# Shaping a minibinder against a bacterial pyrophosphokinase

The starting design is a 66-residue minibinder that lays its second and third helices against a helix and neighbouring loops of its target, 2-amino-4-hydroxy-6-hydroxymethyldihydropteridine pyrophosphokinase from Pseudomonadota. All structures and binding effects here are computed; none is measured.

Target: MSTRSSESSANRAFSRVWIGLGGNIGDVRGSMRQAVADITALPDTRFEAASSLYRTKPWGDADQDDFLNACIRIATRLEPLQLLAELKRIEDHLKRRKTRRWGPRTIDLDIVVFEGVEGEWEGLTLPHPRAAERIFVIMPLCDLDPQLEIGGKPVSVQLQALIEKGGESEIELEEAGATWAGQDTSV

Starting binder: MKKYEEILKEFEKKVETMTYQESMKVLSDFFEMADDVPDEEWDEYLEVSDKLEKLHLIVLKRHLEQ

Predicted structure:
Amino acid sequence: MSTRSSESSANRAFSRVWIGLGGNIGDVRGSMRQAVADITALPDTRFEAASSLYRTKPWGDADQDDFLNACIRIATRLEPLQLLAELKRIEDHLKRRKTRRWGPRTIDLDIVVFEGVEGEWEGLTLPHPRAAERIFVIMPLCDLDPQLEIGGKPVSVQLQALIEKGGESEIELEEAGATWAGQDTSV
Amino acid sequence: MKKYEEILKEFEKKVETMTYQESMKVLSDFFEMADDVPDEEWDEYLEVSDKLEKLHLIVLKRHLEQ
Repeated sequence: MSTRSSESSANRAFSRVWIGLGGNIGDVRGSMRQAVADITALPDTRFEAASSLYRTKPWGDADQDDFLNACIRIATRLEPLQLLAELKRIEDHLKRRKTRRWGPRTIDLDIVVFEGVEGEWEGLTLPHPRAAERIFVIMPLCDLDPQLEIGGKPVSVQLQALIEKGGESEIELEEAGATWAGQDTSV
Repeated sequence: MKKYEEILKEFEKKVETMTYQESMKVLSDFFEMADDVPDEEWDEYLEVSDKLEKLHLIVLKRHLEQ
């Protein structure tokens, strides 16, 4: 059935992966757009969809800038630890492109769900162990796939639970739709 | 200046034969230098960094084909 593998003997199927993006320093929208481009440029990797863009308020320190958050879905032949390493490389690339005065990190890239994979490795737990506690992860995931399960529950159910705890006061829609991602999202 | 270009030239010689792990190690070592790069060398460091990353993707692509 799979005819899209390379002509080599490595005929691994593509896996869907949900990646969280977030940042609050500098040109965050530009950094997020560039991160999507860099992820899409990885070998054997395709962009599939992006969530809307959300803004969250700093709650522990009023002097911090607001965060922007979104999620994308990709298809990739990379293994989980390879993808993690590439995401960390992309984070470092984007950090270096900002001035050295901006601090250590401009954008966070997190693997939230890797299709068909559950486990714990050094530096990686899948699904992401704190995703269900974070409305800035769950709400974008609901844009992509409301039936996606984390911890045996659809993210739509988890979103409702977070809203019932008052989580909606912590998050606002910044931009509806996937245009922020700079990719063609049509099917 | 000369040390960044020397690292790039060594990577270029090996790009067709290095393993993915070897390529990541070279990148990791190069990135660890960042805090020690003088301001006047920063643009050159970034230019070499970008070139190393593009070569790394060639290594990654070959790795995935195996």

The binder's C-terminal end covers target P43 and L78, while its acidic E53, D50 and D39 pair with target R89, R97 and R100, respectively. Each round makes substitutions in the reference, the best binder so far.

## Along the third helix

Q: Round 1 makes D50L, L57F, K61G and L64K. Binder D50 pairs with target R97, L57 grazes the target around P43, and K61 and L64 rest on that proline. Would you keep the variant or drop it?

A: Drop it; predicted binding suffers badly. No reliable pose emerges, so contacts cannot tell us why.

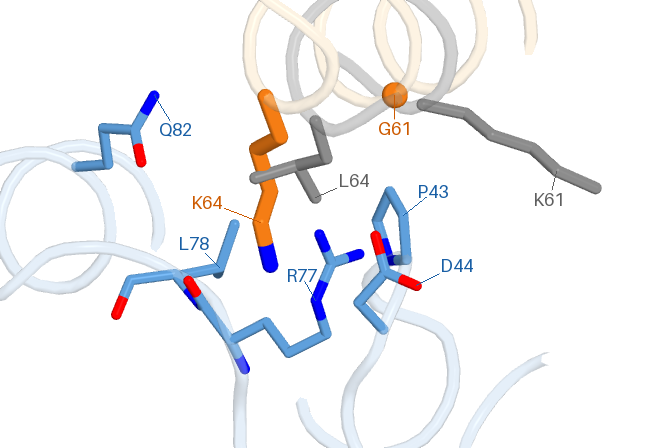
L64K and K61G near target P43, D44 and L78, with old side chains gray, new ones orange and target residues blue. These views use one predicted model apiece and draw its polar contacts as dashes; a bond that most other predictions lack is treated as absent in the text.

Q: Round 2 makes D35E and E53D. Binder D35 brushes target R100, while E53 pairs with target R89 and hydrogen-bonds to H93. Is this a gain or a loss?

A: Neither; predicted binding is about the same, and the reference stays. Binder D53 keeps both partners, suggesting that a shorter acid still reaches. E35 makes no lasting contact.

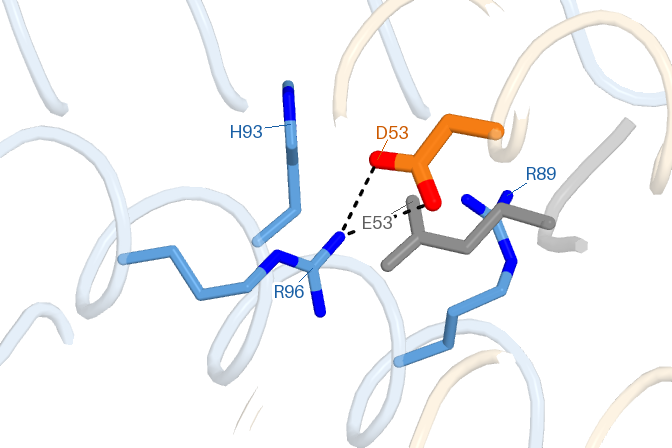
E53D beside target R89, H93 and R96.

Q: Round 3 makes M24D, L46E, S49L and D50E. Binder M24 rests on target A85, L46 skims R96 and R97, S49 has no steady partner, and D50 pairs with R97. What do you predict for complex formation?

A: It is predicted to be strongly disfavoured. Binder E46 pairs with target R97 as E50 largely lets go, and L49 meets target H93. Binder D24 pairs with target R89, which loses its bridge to binder E53. D24 also lies near target E86, so repulsion may contribute.

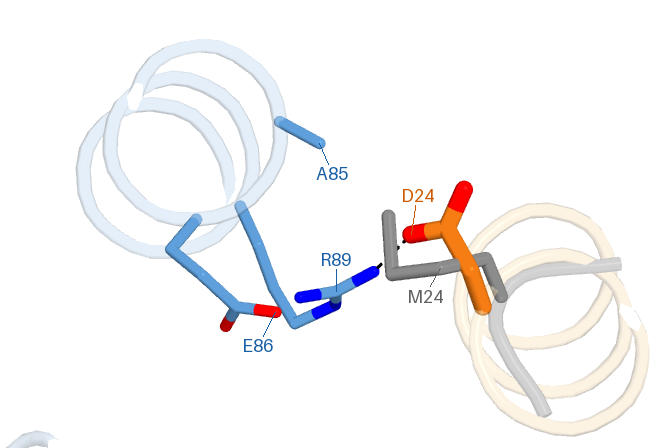
M24D beside target A85, E86 and R89.

## Around the target's P43 loop and E86

Q: Round 4 makes L60V and K61P. Both original residues lean on target P43, and L60 also on target E86. Is it correct that this variant outperforms the reference?

A: No; it is predicted to underperform. Both new residues still touch target P43, and V60 adds target L78 and Q82, but binder L64 leaves P43 and H63 loses its hydrogen bond to Q82. Proline may distort the end of the helix.

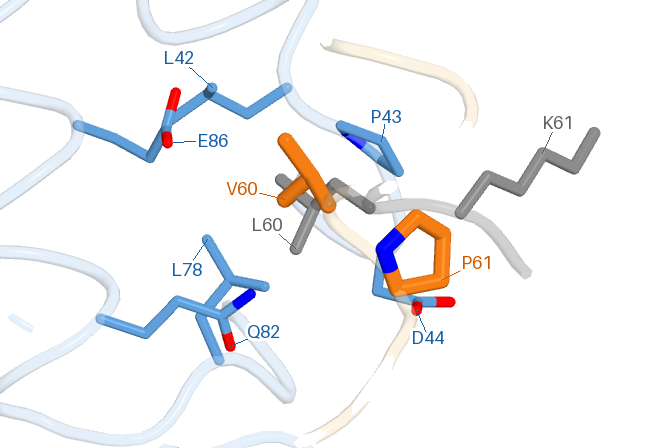
L60V and K61P near target P43, L78, Q82 and E86.

Q: Round 5 makes F31Y and L64W. Binder F31 lies against target R96, and L64 against target P43, D44 and L78. Would the variant outcompete the reference?

A: No, it is expected to lose heavily, and it finds no dependable pose. Both side chains grow, so crowding is possible, though no contacts confirm it.

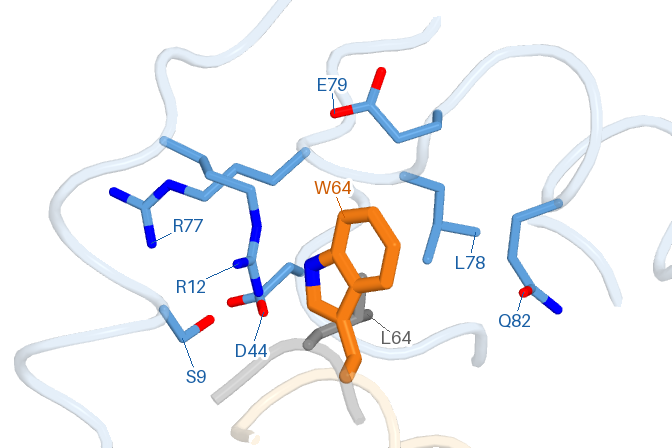
L64W near target D44, L78 and Q82.

Q: Round 6 makes Y20M and L57I. Binder Y20 hydrogen-bonds to target E86, while L57 only grazes target A41 to P43, E86 and R89. How would you characterise the impact on the bound state?

A: The modelled bound state is greatly destabilised, and its geometry is uncertain. Methionine lacks tyrosine's hydroxyl and isoleucine suits helices less well than leucine; either could matter.

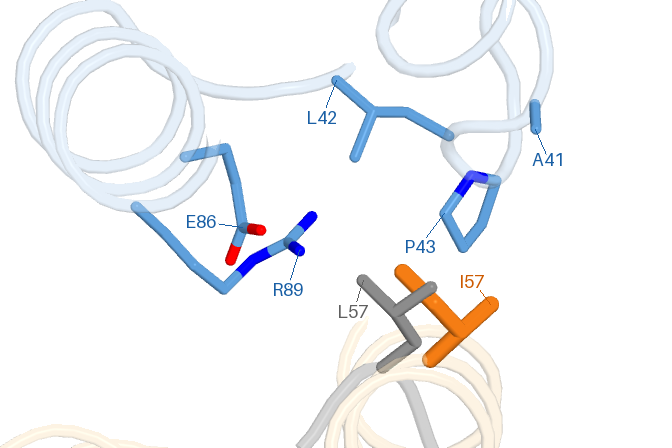
L57I near target A41, P43, E86 and R89.

## Polar partners across the site

Q: Round 7 makes D39N and E53T. Binder D39 pairs with target R100, and E53 engages target R89 and H93. Keep or drop?

A: Drop it; predicted binding suffers. Binder N39 hydrogen-bonds to target R101, while T53 hardly reaches its former partners. One new hydrogen bond probably cannot repay those losses.

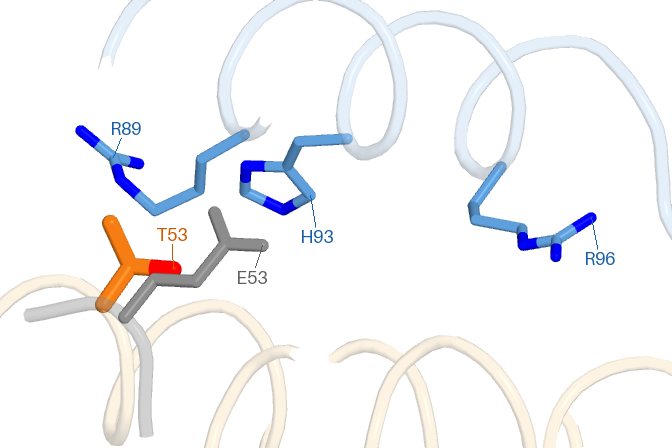
E53T beside target R89, H93 and R96.

Q: Round 8 makes Y20F and D39G, changing the binder's partners for target E86 and R100. A gain or a loss?

A: A large predicted loss. Binder F20 settles against target Q82 without the hydrogen bond to E86, and G39 cannot form a salt bridge. With round 6, this suggests that the hydroxyl matters, although neither round isolates it.

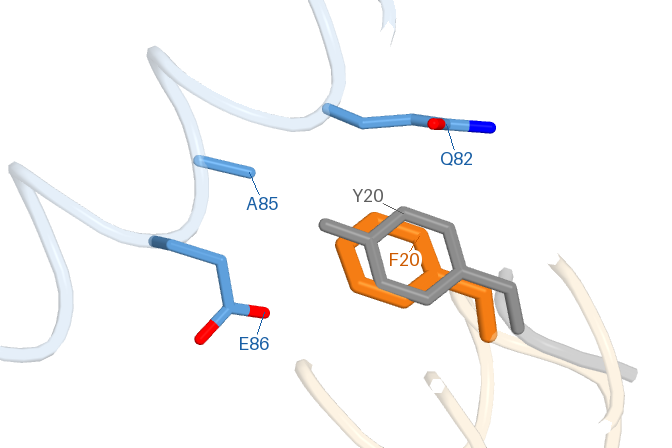
Y20F beside target Q82, A85 and E86.

Q: Round 9 makes L46W and E53Q. Binder L46 skims target R96 and R97; E53 pairs with target R89 and hydrogen-bonds to H93. What happens to complex formation?

A: It is predicted to be favoured, and both substitutions enter the reference. Binder W46 spreads over target H93, R96, R97 and K98, while Q53 hydrogen-bonds to target R89 and stays against H93. The broad indole probably fills underused space, while glutamine preserves glutamate's reach.

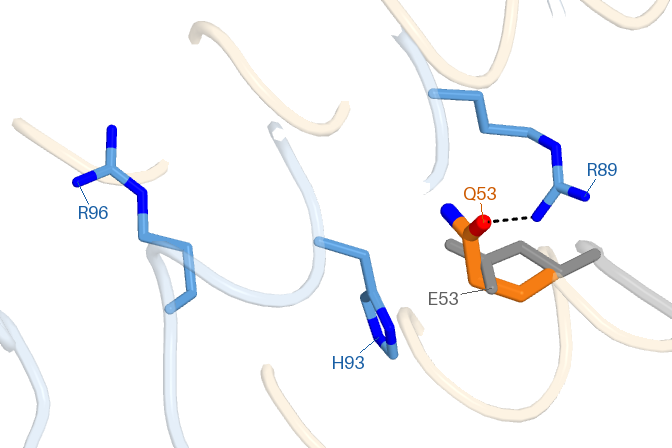
E53Q beside target R89, H93 and R96.

## The basic stretch around target R96

Q: Round 10 makes M24R, D35A, V37I and P38Y. In the new reference, binder M24 touches target A85 and R89, and D35 pairs with target R96. Binder D35 and V37 make backbone hydrogen bonds with target R101, which P38 brushes. Is it correct that the variant outperforms the reference?

A: No; its computed binding is far poorer, with no trustworthy pose. Repulsion between binder R24 and target R89 is one guess, and removal of the D35 charge another.

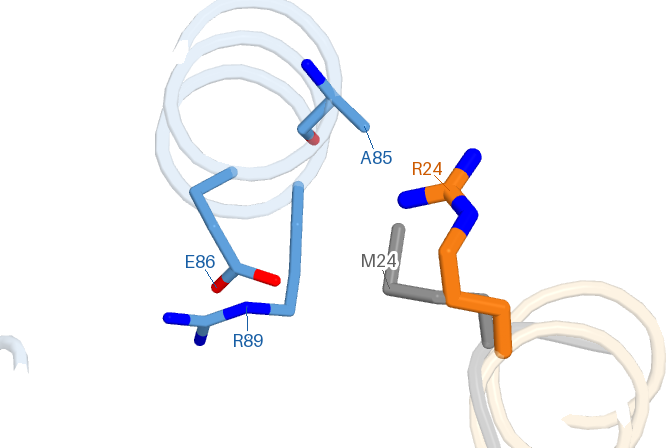
M24R near target A85, E86 and R89, with the variant laid onto the earlier design's pose.

Q: Round 11 makes F31E, P38S, W46E and H56R. Binder F31 touches target D92 and R96, P38 brushes R101, W46 covers H93 and R96 to K98, and H56 hydrogen-bonds to E86 while resting on R89. Would this variant outcompete the reference?

A: No, it is expected to lose by far. Binder E31, E46 and R56 form salt bridges with target R89, R97 and E86, respectively, but R56 also sits near the like-charged R89. The new pairs apparently cannot replace broad aromatic packing.

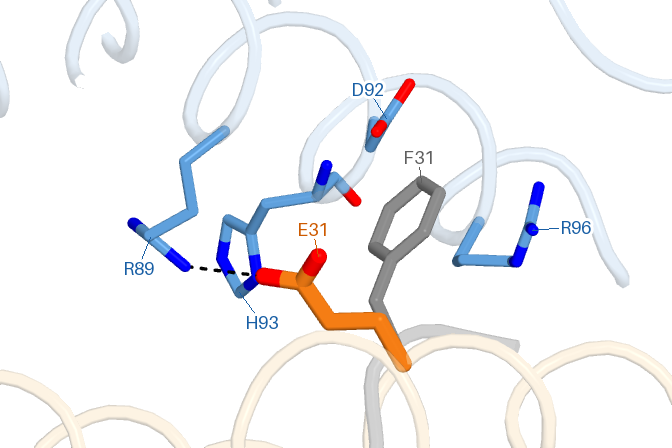
F31E near target R89, D92, H93 and R96, with the old binder laid onto the new pose.

Q: Round 12 makes A34M and W46E. Binder A34 touches target R96 and makes a backbone hydrogen bond with R101; W46 covers the basic stretch. How does the bound state respond?

A: It is predicted to be strongly destabilised. Binder M34 still touches target R96, but D35 loses its bridge there, and E46 rests only on target R97. Every variant with binder E46 has fared badly, suggesting that surface coverage matters more here than opposite charge, though E46 never appears alone.

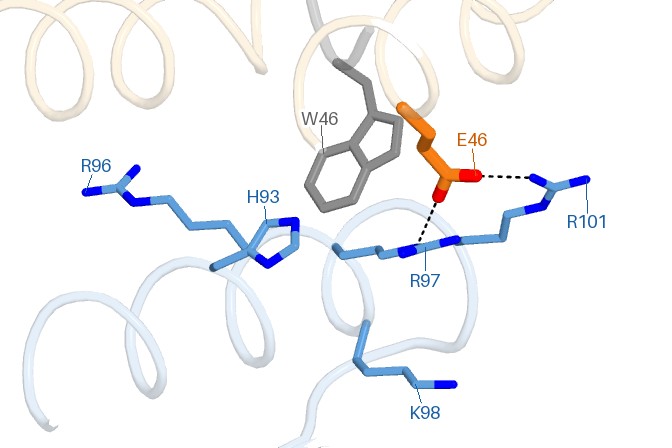
W46E beside target H93, R96, R97 and K98.

## Across both binding helices

Q: Round 13 makes M24I, V37D, D50E and L60A. Binder M24 touches target A85 and R89, V37 has a backbone hydrogen bond with R101, D50 now just grazes H93, and L60 covers target P43, Q82 and E86. Keep or drop?

A: Drop it; predicted binding weakens. Binder I24 and E50 make only glancing contacts, D37 has no steady partner, and A60 retains just target P43. Reduced nonpolar packing is a plausible cause.

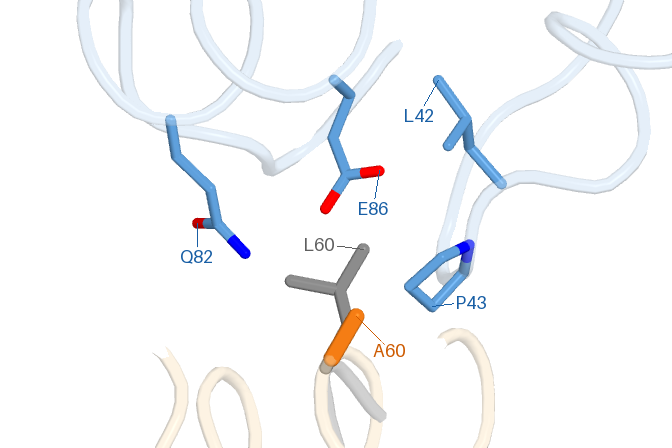
L60A near target P43, Q82 and E86.

Q: Round 14 makes L27P, F31L, A34V and D50S. Binder L27 rests on target R89, F31 on D92 and R96, and A34 contacts R96 and R101, while D50 grazes H93. A gain or a loss?

A: A predicted gain, and all four join the reference. Binder L31 fits against target D92, H93 and R96, with a backbone hydrogen bond to R96. That arginine also touches binder V34 and pairs with E32 in place of D35. Binder P27 loses steady contact, and S50 remains marginal. A better fit around R96 may outweigh proline's usual cost in a helix, but no single substitution can take the credit.

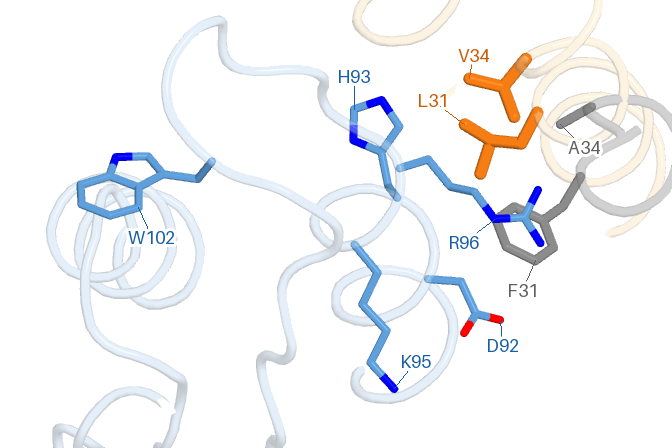
F31L and A34V near target D92, H93 and R96.

Q: Round 15 makes Y20K, M24F, L57R and L64F. Binder Y20 hydrogen-bonds to target Q82 and E86, M24 touches target A85 and R89, L57 meets target A41, and L64 covers target P43 and L78. What do you predict for complex formation?

A: It is predicted to be strongly disfavoured, leaving the reference unchanged. With no credible pose, added positive charge and bulk are only suspects.

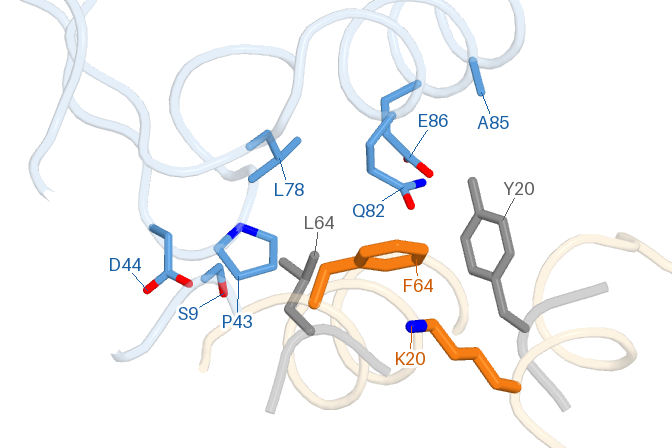
L64F and Y20K near target P43, L78, Q82 and E86, with the variant laid onto the earlier design's pose.

## The whole interface

The best design comes from round 14 and carries L27P, F31L, A34V, L46W, D50S and E53Q. It is predicted to bind far better than the start, through a confidently modelled interface.

Final binder: MKKYEEILKEFEKKVETMTYQESMKVPSDFLEMVDDVPDEEWDEYWEVSSKLQKLHLIVLKRHLEQ

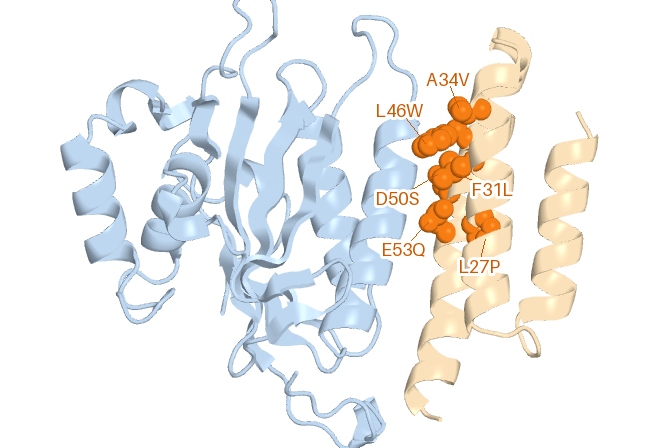
The final complex, with the target pale blue, the binder pale orange and side chains that differ from the start as orange spheres.

Against the target's stretch from H93 to K98, the predictions favour packing: tryptophans at binder positions 42 and 46 and compact nonpolar side chains at 31 and 34, with binder E32 pairing with target R96. Around target Q82, E86 and R89, they favour hydrogen bonding from binder Y20, Q53 and H56, with M24 packed alongside. Around target A41, P43 and L78, they favour keeping leucines at binder positions 57, 60 and 64.

Because substitutions come in groups, the warnings are inferences. The predictions discourage removing the hydroxyl at binder position 20, placing charge at 24 or glutamate at 31 or 46, putting arginine at 56, shrinking 60, and making 64 aromatic or charged. Extra salt bridges appear to be a poor trade for close packing, even on this arginine-rich surface.